User: The target is a bacterial DUF3791 domain-containing protein, and the binder is an antibody Fv.

Target sequence: MHTPYDFQLEEKPKVLQDTTNFLAYCIESYKFAKQYTGKQVISLFDKYGVLDYIIDCAGALHTTGEQYIIQDIDDYIASSGSKVTCKD

Starting design: VH: QVQLVQSGAEVKKPGASVKVSCKAFGYNFPESHTHWVRQAPGQGLEWVGWILTEFALTNYAQKFQGRVTMTRDTSISTAYMELSRLRSDDTAVYYCARQELKRGEPNEFDYWGQGTMVTVSS VL: DIQMTQSPSSVSASVGDRVTIACRASQSVGTNLNWYQQRPGKAPQLLIYAASRLASGVPSRFSGSGSGTDFTLTINSLQPEDFATYYCQQLGSSPFTFGGGTKLEIK

Structure prediction before any mutation:
Amino acid sequence: MHTPYDFQLEEKPKVLQDTTNFLAYCIESYKFAKQYTGKQVISLFDKYGVLDYIIDCAGALHTTGEQYIIQDIDDYIASSGSKVTCKD
Amino acid sequence: QVQLVQSGAEVKKPGASVKVSCKAFGYNFPESHTHWVRQAPGQGLEWVGWILTEFALTNYAQKFQGRVTMTRDTSISTAYMELSRLRSDDTAVYYCARQELKRGEPNEFDYWGQGTMVTVSS
Amino acid sequence: DIQMTQSPSSVSASVGDRVTIACRASQSVGTNLNWYQQRPGKAPQLLIYAASRLASGVPSRFSGSGSGTDFTLTINSLQPEDFATYYCQQLGSSPFTFGGGTKLEIK
Repeated sequence: MHTPYDFQLEEKPKVLQDTTNFLAYCIESYKFAKQYTGKQVISLFDKYGVLDYIIDCAGALHTTGEQYIIQDIDDYIASSGSKVTCKD
Repeated sequence: QVQLVQSGAEVKKPGASVKVSCKAFGYNFPESHTHWVRQAPGQGLEWVGWILTEFALTNYAQKFQGRVTMTRDTSISTAYMELSRLRSDDTAVYYCARQELKRGEPNEFDYWGQGTMVTVSS
Repeated sequence: DIQMTQSPSSVSASVGDRVTIACRASQSVGTNLNWYQQRPGKAPQLLIYAASRLASGVPSRFSGSGSGTDFTLTINSLQPEDFATYYCQQLGSSPFTFGGGTKLEIK
């Protein structure tokens, strides 16, 4: 359910593009930090629903530093997808 | 029957390394997290880190970053924790614990190894 | 790091008593909180997970409650085998820190 602060609706194309760019940033940051291949990261993220988690929490996460994001992804994986760490 | 069996007690000198093993029985070891927790004599529990077996993904408490390495060998269902540059305050019982993976469900450390005493003294 | 403050550090009680142990997190951990029992010389054993769910084989006299930052473990009708040390652990954000422990002693 969205409210008046959903003024973001008229910015939906930009928000979607920014989210896609942020996903790519998270994948690359994680790949570099863990010394994984892109295939390994995608497989891991798919198994634990990390892509959907990042999409749902992009607003909160993109305001944080790279190391926090990597740690938050690890914590999400450790919770097997049961942890909620962002505002909506 | 889920069980975790750890290697025997170790006595080490400062500056050495120790590698503790944790052999898993009765569960799908590759699709599990293994956590390592230590307890100094007469003290509480301290989380060291975890390893996700399937991907060898590790996460360490900052206090141990640079000195601890967690690995596993899926062919023998065994997790390892190696701690280097040992000092006397590393003297503790080291436990491994299983975290059962149920996607979207709360997690639990439901089975623990018996503990491995590591003593660091001159 | 999330600090876990456990109180009391020790308690003396008699068989049949009701005992409550508190655990407070420095930041919200939702319901990502476990309780453990540790008998001397033994590994910890899980009692409660997800703040309030009873682990397999744990007697119903144990219960957990709370969410966010404030959690309690309650033992109703204390039994002789319940004299041990109890720890809470948060699993909301790594490092997954433990409380300092509560030693439950026979009065």

How does this design sit on the target?

Reply: All structures and binding outcomes here are computed, not measured. Residues are numbered sequentially along each chain.

The antibody covers a mostly helical surface and its adjoining loops. In heavy CDR2, Phe55 rests against target Ser43 and Leu44, Leu52 against Tyr48, and Leu57 against Lys34, Tyr36 and Ile77. Heavy Glu31 and Glu54 form salt bridges with target Lys47.

Heavy His33, heavy Trp50 and light Phe96 gather around target Ala78, while heavy CDR3 hydrogen-bonds along the target from Ala78 to Ser80. Heavy Asn59 hydrogen-bonds to target Asp74, and light Ser94 to target Gln71 and Asp75. This design is the first reference, meaning the best so far, against which a variant is compared.

User: What happens with leucine in place of heavy Lys102?

Reply: Predicted binding is essentially unchanged. Lysine and leucine both only graze target Ser80 from this CDR3 position, so the positive charge seems to contribute little. Elsewhere, heavy Glu54 loses its packing against target Lys47 at no evident cost. The reference keeps lysine.

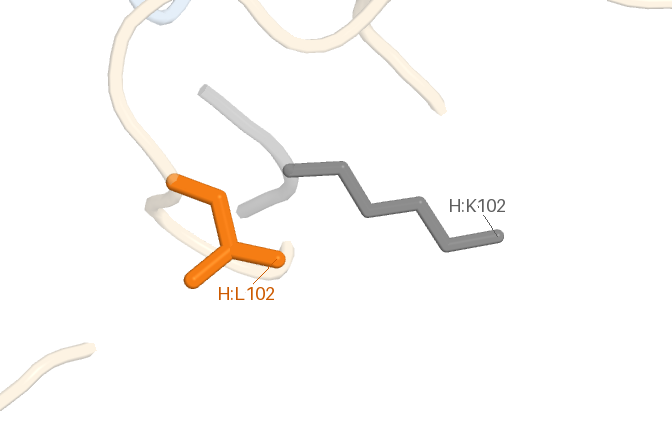
Leucine in place of heavy Lys102, with the old side chain gray and the new one orange; target residues are blue in close-ups, but none is near enough to appear here. In every panel, a dashed line is a polar contact in that particular model; the description keeps to bonds found in a majority of the models.

User: What about threonine in place of heavy Phe55?

Reply: The modelled interface deteriorates. Phenylalanine packs against target Ser43 and Leu44, and its backbone hydrogen-bonds to target Tyr36. The threonine variant cannot be placed reliably, so its contacts are unknown. A small polar side chain probably cannot cover the helix surface as the aromatic ring does. Phe55 stays.

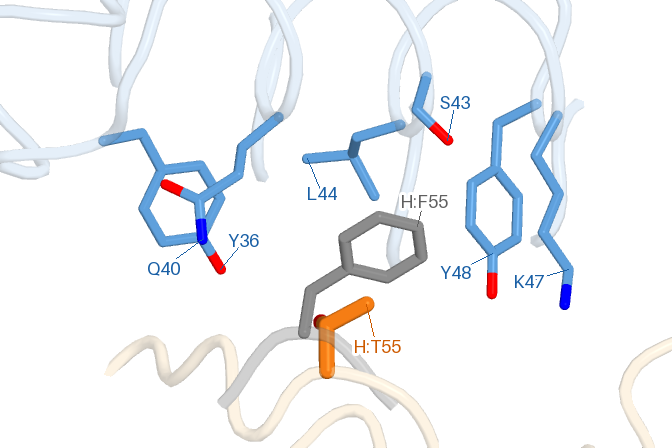
Threonine in place of heavy Phe55, with target Tyr36, Gln40, Ser43, Leu44, Lys47 and Tyr48.

User: And isoleucine in place of heavy Leu57?

Reply: This makes little difference to predicted binding. Isoleucine retains the packing against target Lys34 and Tyr36 but loses that against Ile77. The two side chains are hydrophobic and alike in size, and the site appears to tolerate the shifted branch. The mutation is not carried forward.

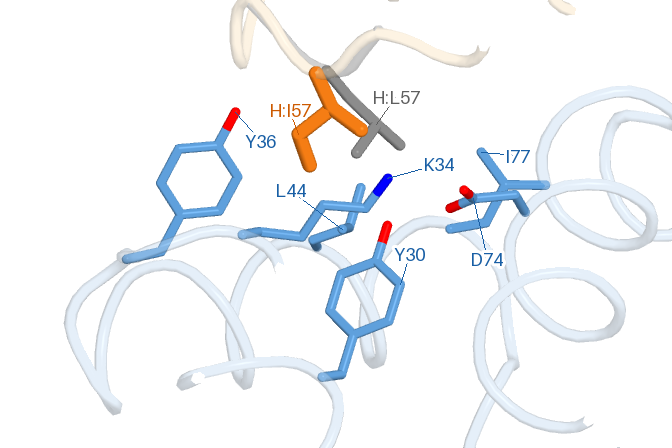
Isoleucine in place of heavy Leu57, among target residues including Lys34, Tyr36 and Ile77.

User: How does tyrosine in place of heavy Glu54 fare?

Reply: It is predicted to impair binding severely. Glutamate lies against target Lys47 and pairs with its positive charge, whereas the tyrosine variant has no dependable modelled placement. Tyrosine is neutral and bulkier, so the missing salt bridge is a plausible cause, although a poor fit of the ring could contribute. The reference retains glutamate.

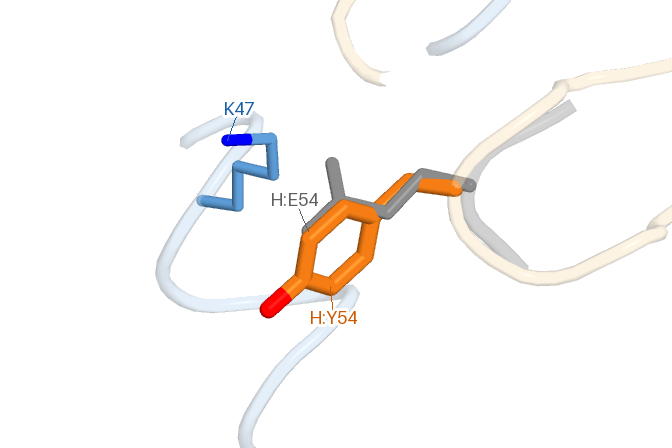
Tyrosine in place of heavy Glu54, with target Lys47.

User: On the light chain, what does leucine in place of Gly92 do?

Reply: Predicted binding is improved. Glycine at this CDR3 position only brushes target Asp75 and Lys83, while leucine packs against Lys83. Lysine has a long hydrocarbon stem beneath its charged tip, which can suit a nonpolar neighbour. Replacing glycine may also make the loop less flexible. Heavy Glu54 loses its packing against target Lys47, but the variant still becomes the reference.

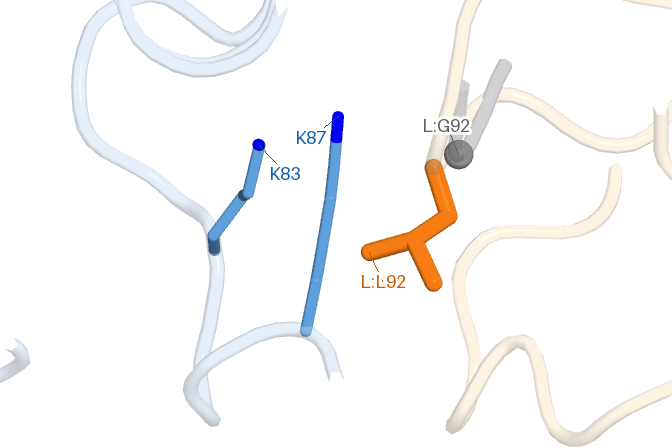
Leucine in place of light Gly92, with target Lys83 and Lys87.

User: From there, what about leucine in place of light Asn32?

Reply: The modelled interface is about as good as before. Asparagine in this CDR1 position has no consistent contact with the target, and leucine reaches target Lys83. An added contact therefore need not bring a predicted gain, perhaps in this case because light Leu92 already lies against that lysine. Asn32 stays.

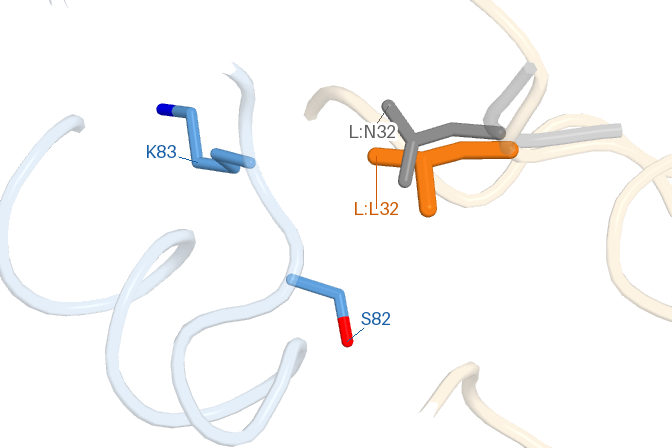
Leucine in place of light Asn32, with target Ser82 and Lys83.

User: What follows from leucine in place of heavy His33?

Reply: The modelled interface improves greatly. Both residues pack against target Ala78 from heavy CDR1, so the immediate partner is the same. Leucine may suit alanine's methyl group better than histidine does, since burying a polar ring is costly unless its nitrogens find hydrogen-bond partners.

The surroundings also shift. Heavy Glu54 regains its packing against target Lys47, and heavy Phe55 now reaches target Lys47 and Tyr48. In exchange, heavy Leu57 leaves target Ile77, light Phe96 leaves target Asp75, and heavy Asn59 loses a hydrogen bond to target Gln71. Some of the benefit may come from this resettling. The variant becomes the reference, carrying heavy Leu33 and light Leu92.

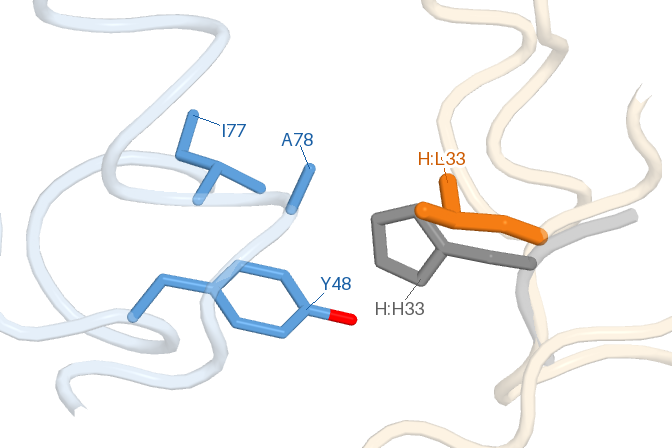
Leucine in place of heavy His33, with target Tyr48, Ile77 and Ala78.

User: How does isoleucine in place of light Leu92 compare?

Reply: Predicted binding stays about level. Isoleucine only skims target Asp75 and Lys83, giving up leucine's packing. Heavy Asn107 gains a hydrogen bond to the backbone of target Ala78, and light Phe96 packs against that alanine. Meanwhile, hydrogen bonds disappear between heavy Arg103 and the target Tyr48 backbone, and between light Ser93 and target Asp75.

These changes may cancel, or the advantage over glycine may depend more on having a substantial side chain than on touching Lys83. The reference keeps leucine.

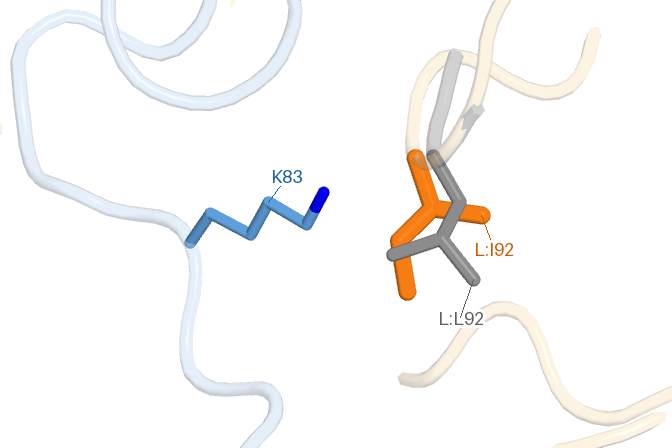
Isoleucine in place of light Leu92, with target Lys83.

User: And glutamine in place of heavy Thr58?

Reply: No appreciable change in binding is predicted. This CDR2 residue hydrogen-bonds to target Lys34 through its backbone, which glutamine does too, and that probably explains the tolerance. Heavy Asn107 and light Phe96 gain contacts with target Ala78, while heavy Arg103 loses its bond to target Tyr48. Threonine remains.

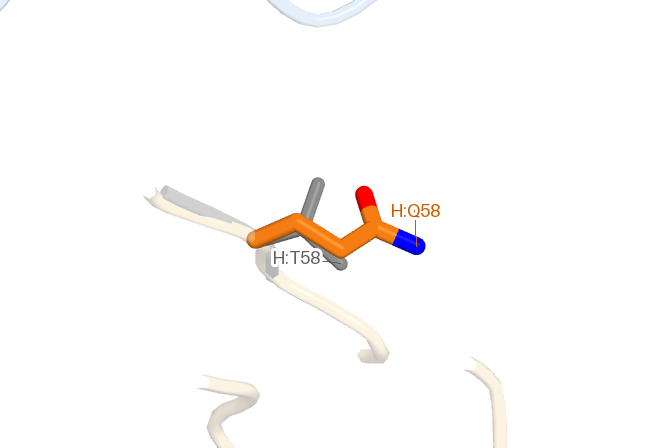
Glutamine in place of heavy Thr58, with no target residue close enough to be drawn.

User: What does glycine in place of heavy Lys102 do?

Reply: It leaves predicted binding much the same. Where lysine only grazes target Ser80, glycine makes a backbone hydrogen bond to it. However, heavy Gly104 loses its own backbone bond to that serine, and heavy Arg103 loses its bond to target Tyr48. The loop appears to trade contacts without a net gain, and lysine stays.

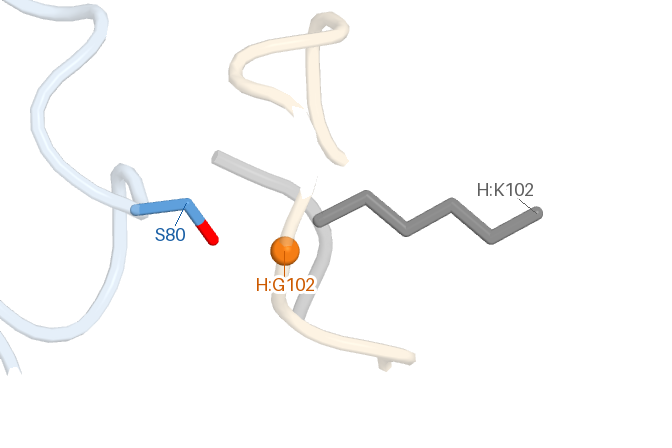
Glycine in place of heavy Lys102, with target Ser80.

User: What about tyrosine in place of heavy Leu57?

Reply: Predicted binding is sharply reduced. In the current reference, leucine nestles among target Tyr30, Lys34, Tyr36 and Leu44, with a backbone hydrogen bond to Tyr36. Tyrosine keeps only the packing against Tyr36 and Leu44.

The losses extend further: heavy Glu54 stops packing against target Lys47, heavy Leu101 leaves target Ala78, and heavy Asn59 loses its hydrogen bond to target Asp74. Since isoleucine is tolerated in the starting design, the likely explanation is that this hollow fits a medium aliphatic side chain, and a long, rigid ring disturbs the wider fit. Leucine is retained.

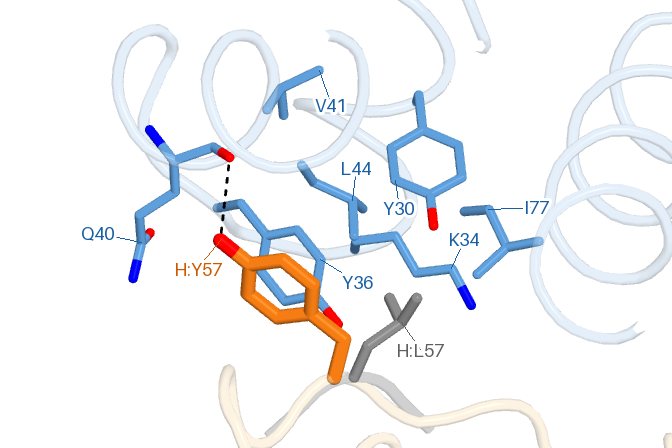
Tyrosine in place of heavy Leu57, among target residues including Tyr30, Lys34, Tyr36 and Leu44.

User: How does proline in place of heavy Asn107 fare?

Reply: This mutation is predicted to improve binding. Although the CDR3 asparagine makes hydrogen bonds in the starting design, in the current reference it only brushes target Ala78, Ser79 and Ser80. Proline packs against Ser79, and because its ring restricts the backbone, it may also steady the loop.

Heavy Asn59 regains its hydrogen bond to target Gln71, and light Phe96 settles against target Ala78. The bonds from heavy Arg103 to target Tyr48 and from light Ser93 to target Asp75 are lost. Proline joins heavy Leu33 and light Leu92 in the new reference.

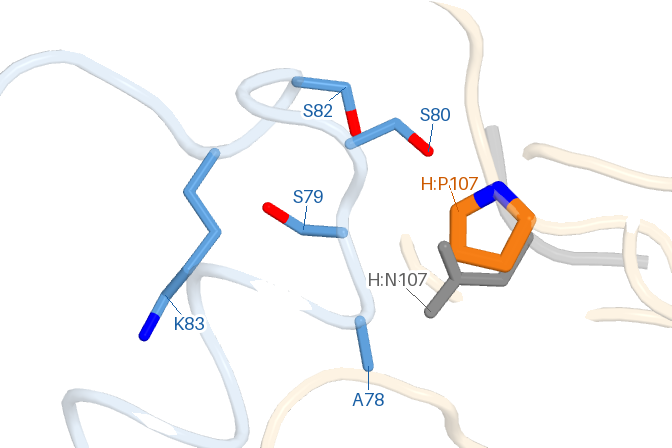
Proline in place of heavy Asn107, with target Ala78, Ser79, Ser80, Ser82 and Lys83.

User: And valine in place of heavy Phe109?

Reply: Predicted binding hardly moves. Neither residue makes a lasting contact with the target from this part of CDR3, which may be why the smaller side chain is tolerated. The reference keeps phenylalanine.

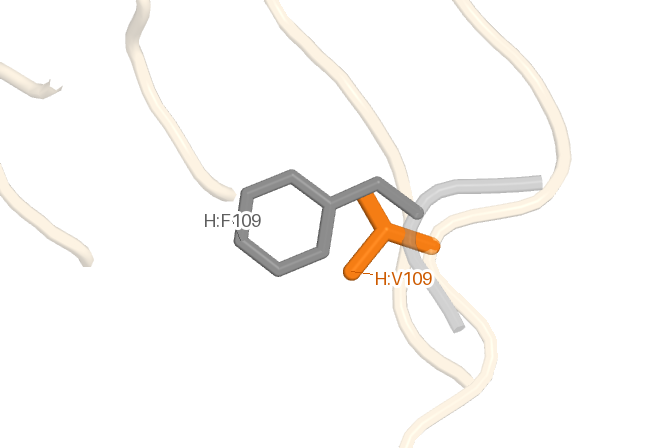
Valine in place of heavy Phe109, with no target residue near enough to be shown.

User: What does leucine in place of light Asn32 do in this reference?

Reply: Again, predicted binding is about the same. Leucine lies against target Lys83, where asparagine has no stable contact. The same result in two backgrounds suggests that extra packing from this position adds little, and the mutation is left out.

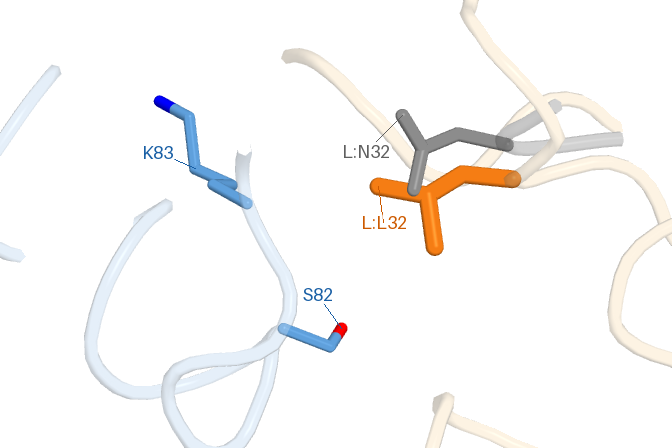
Leucine in place of light Asn32, shown beside target Ser82 and Lys83.

User: What about histidine in place of light Ser93?

Reply: The modelled interface neither improves nor deteriorates noticeably. Serine in this CDR3 position is only in slight contact with target Asp75, whereas histidine hydrogen-bonds to it. Polar groups give up bonds to water in order to pair, which may offset the gain. Serine stays.

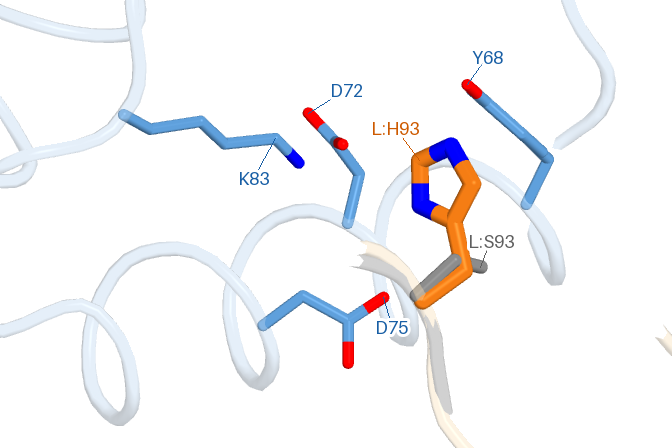
Histidine in place of light Ser93, with target Tyr68, Asp72, Asp75 and Lys83.

User: And glycine in place of heavy Ala56?

Reply: Binding is predicted to remain similar. Both residues just skirt target Tyr36 from CDR2, so the methyl group seems dispensable. Heavy Asn59 loses its hydrogen bond to target Gln71 without an evident penalty. Alanine is kept.

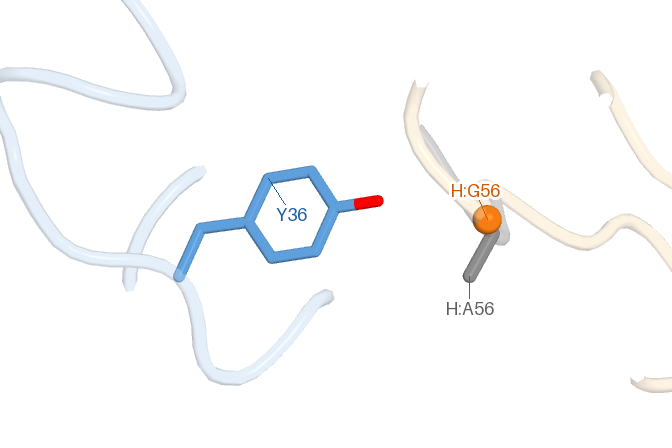
Glycine in place of heavy Ala56, with target Tyr36.

User: Which design comes out best overall?

Reply: It has leucine in place of heavy His33, proline in place of heavy Asn107 and leucine in place of light Gly92. Its predicted binding is far better than that of the starting design, and its interface is modelled with confidence.

Final design: VH: QVQLVQSGAEVKKPGASVKVSCKAFGYNFPESLTHWVRQAPGQGLEWVGWILTEFALTNYAQKFQGRVTMTRDTSISTAYMELSRLRSDDTAVYYCARQELKRGEPPEFDYWGQGTMVTVSS VL: DIQMTQSPSSVSASVGDRVTIACRASQSVGTNLNWYQQRPGKAPQLLIYAASRLASGVPSRFSGSGSGTDFTLTINSLQPEDFATYYCQQLLSSPFTFGGGTKLEIK

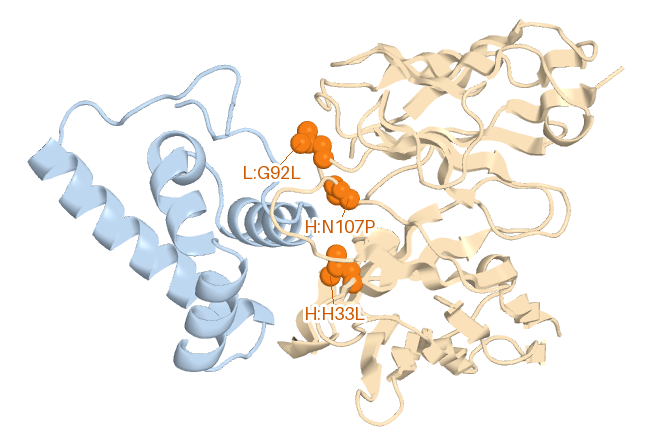
The whole final complex, with the target pale blue, the binder pale orange and the side chains that differ from the start as orange spheres.

User: What does this target want from a binder?

Reply: The predictions favor closely fitted nonpolar side chains supported by polar contacts. At target Ala78, they strongly prefer leucine to histidine at heavy 33, alongside heavy Trp50 and light Phe96. In heavy CDR2, they favor glutamate at 54 for target Lys47, phenylalanine at 55 across the target helix from Ser43 to Tyr48, and a medium aliphatic residue at 57 beside target Lys34 and Tyr36. They also favor proline at heavy 107 against target Ser79, and leucine or isoleucine at light 92 near target Lys83. Heavy Asn59 and light Ser94 supply hydrogen bonds to the target's Gln71, Asp74 and Asp75 patch, though no variant tests those positions.

The predictions argue against tyrosine at heavy 54 or 57 and threonine at heavy 55. They show little reward for simply adding contacts at light 32, light 93 or heavy 102.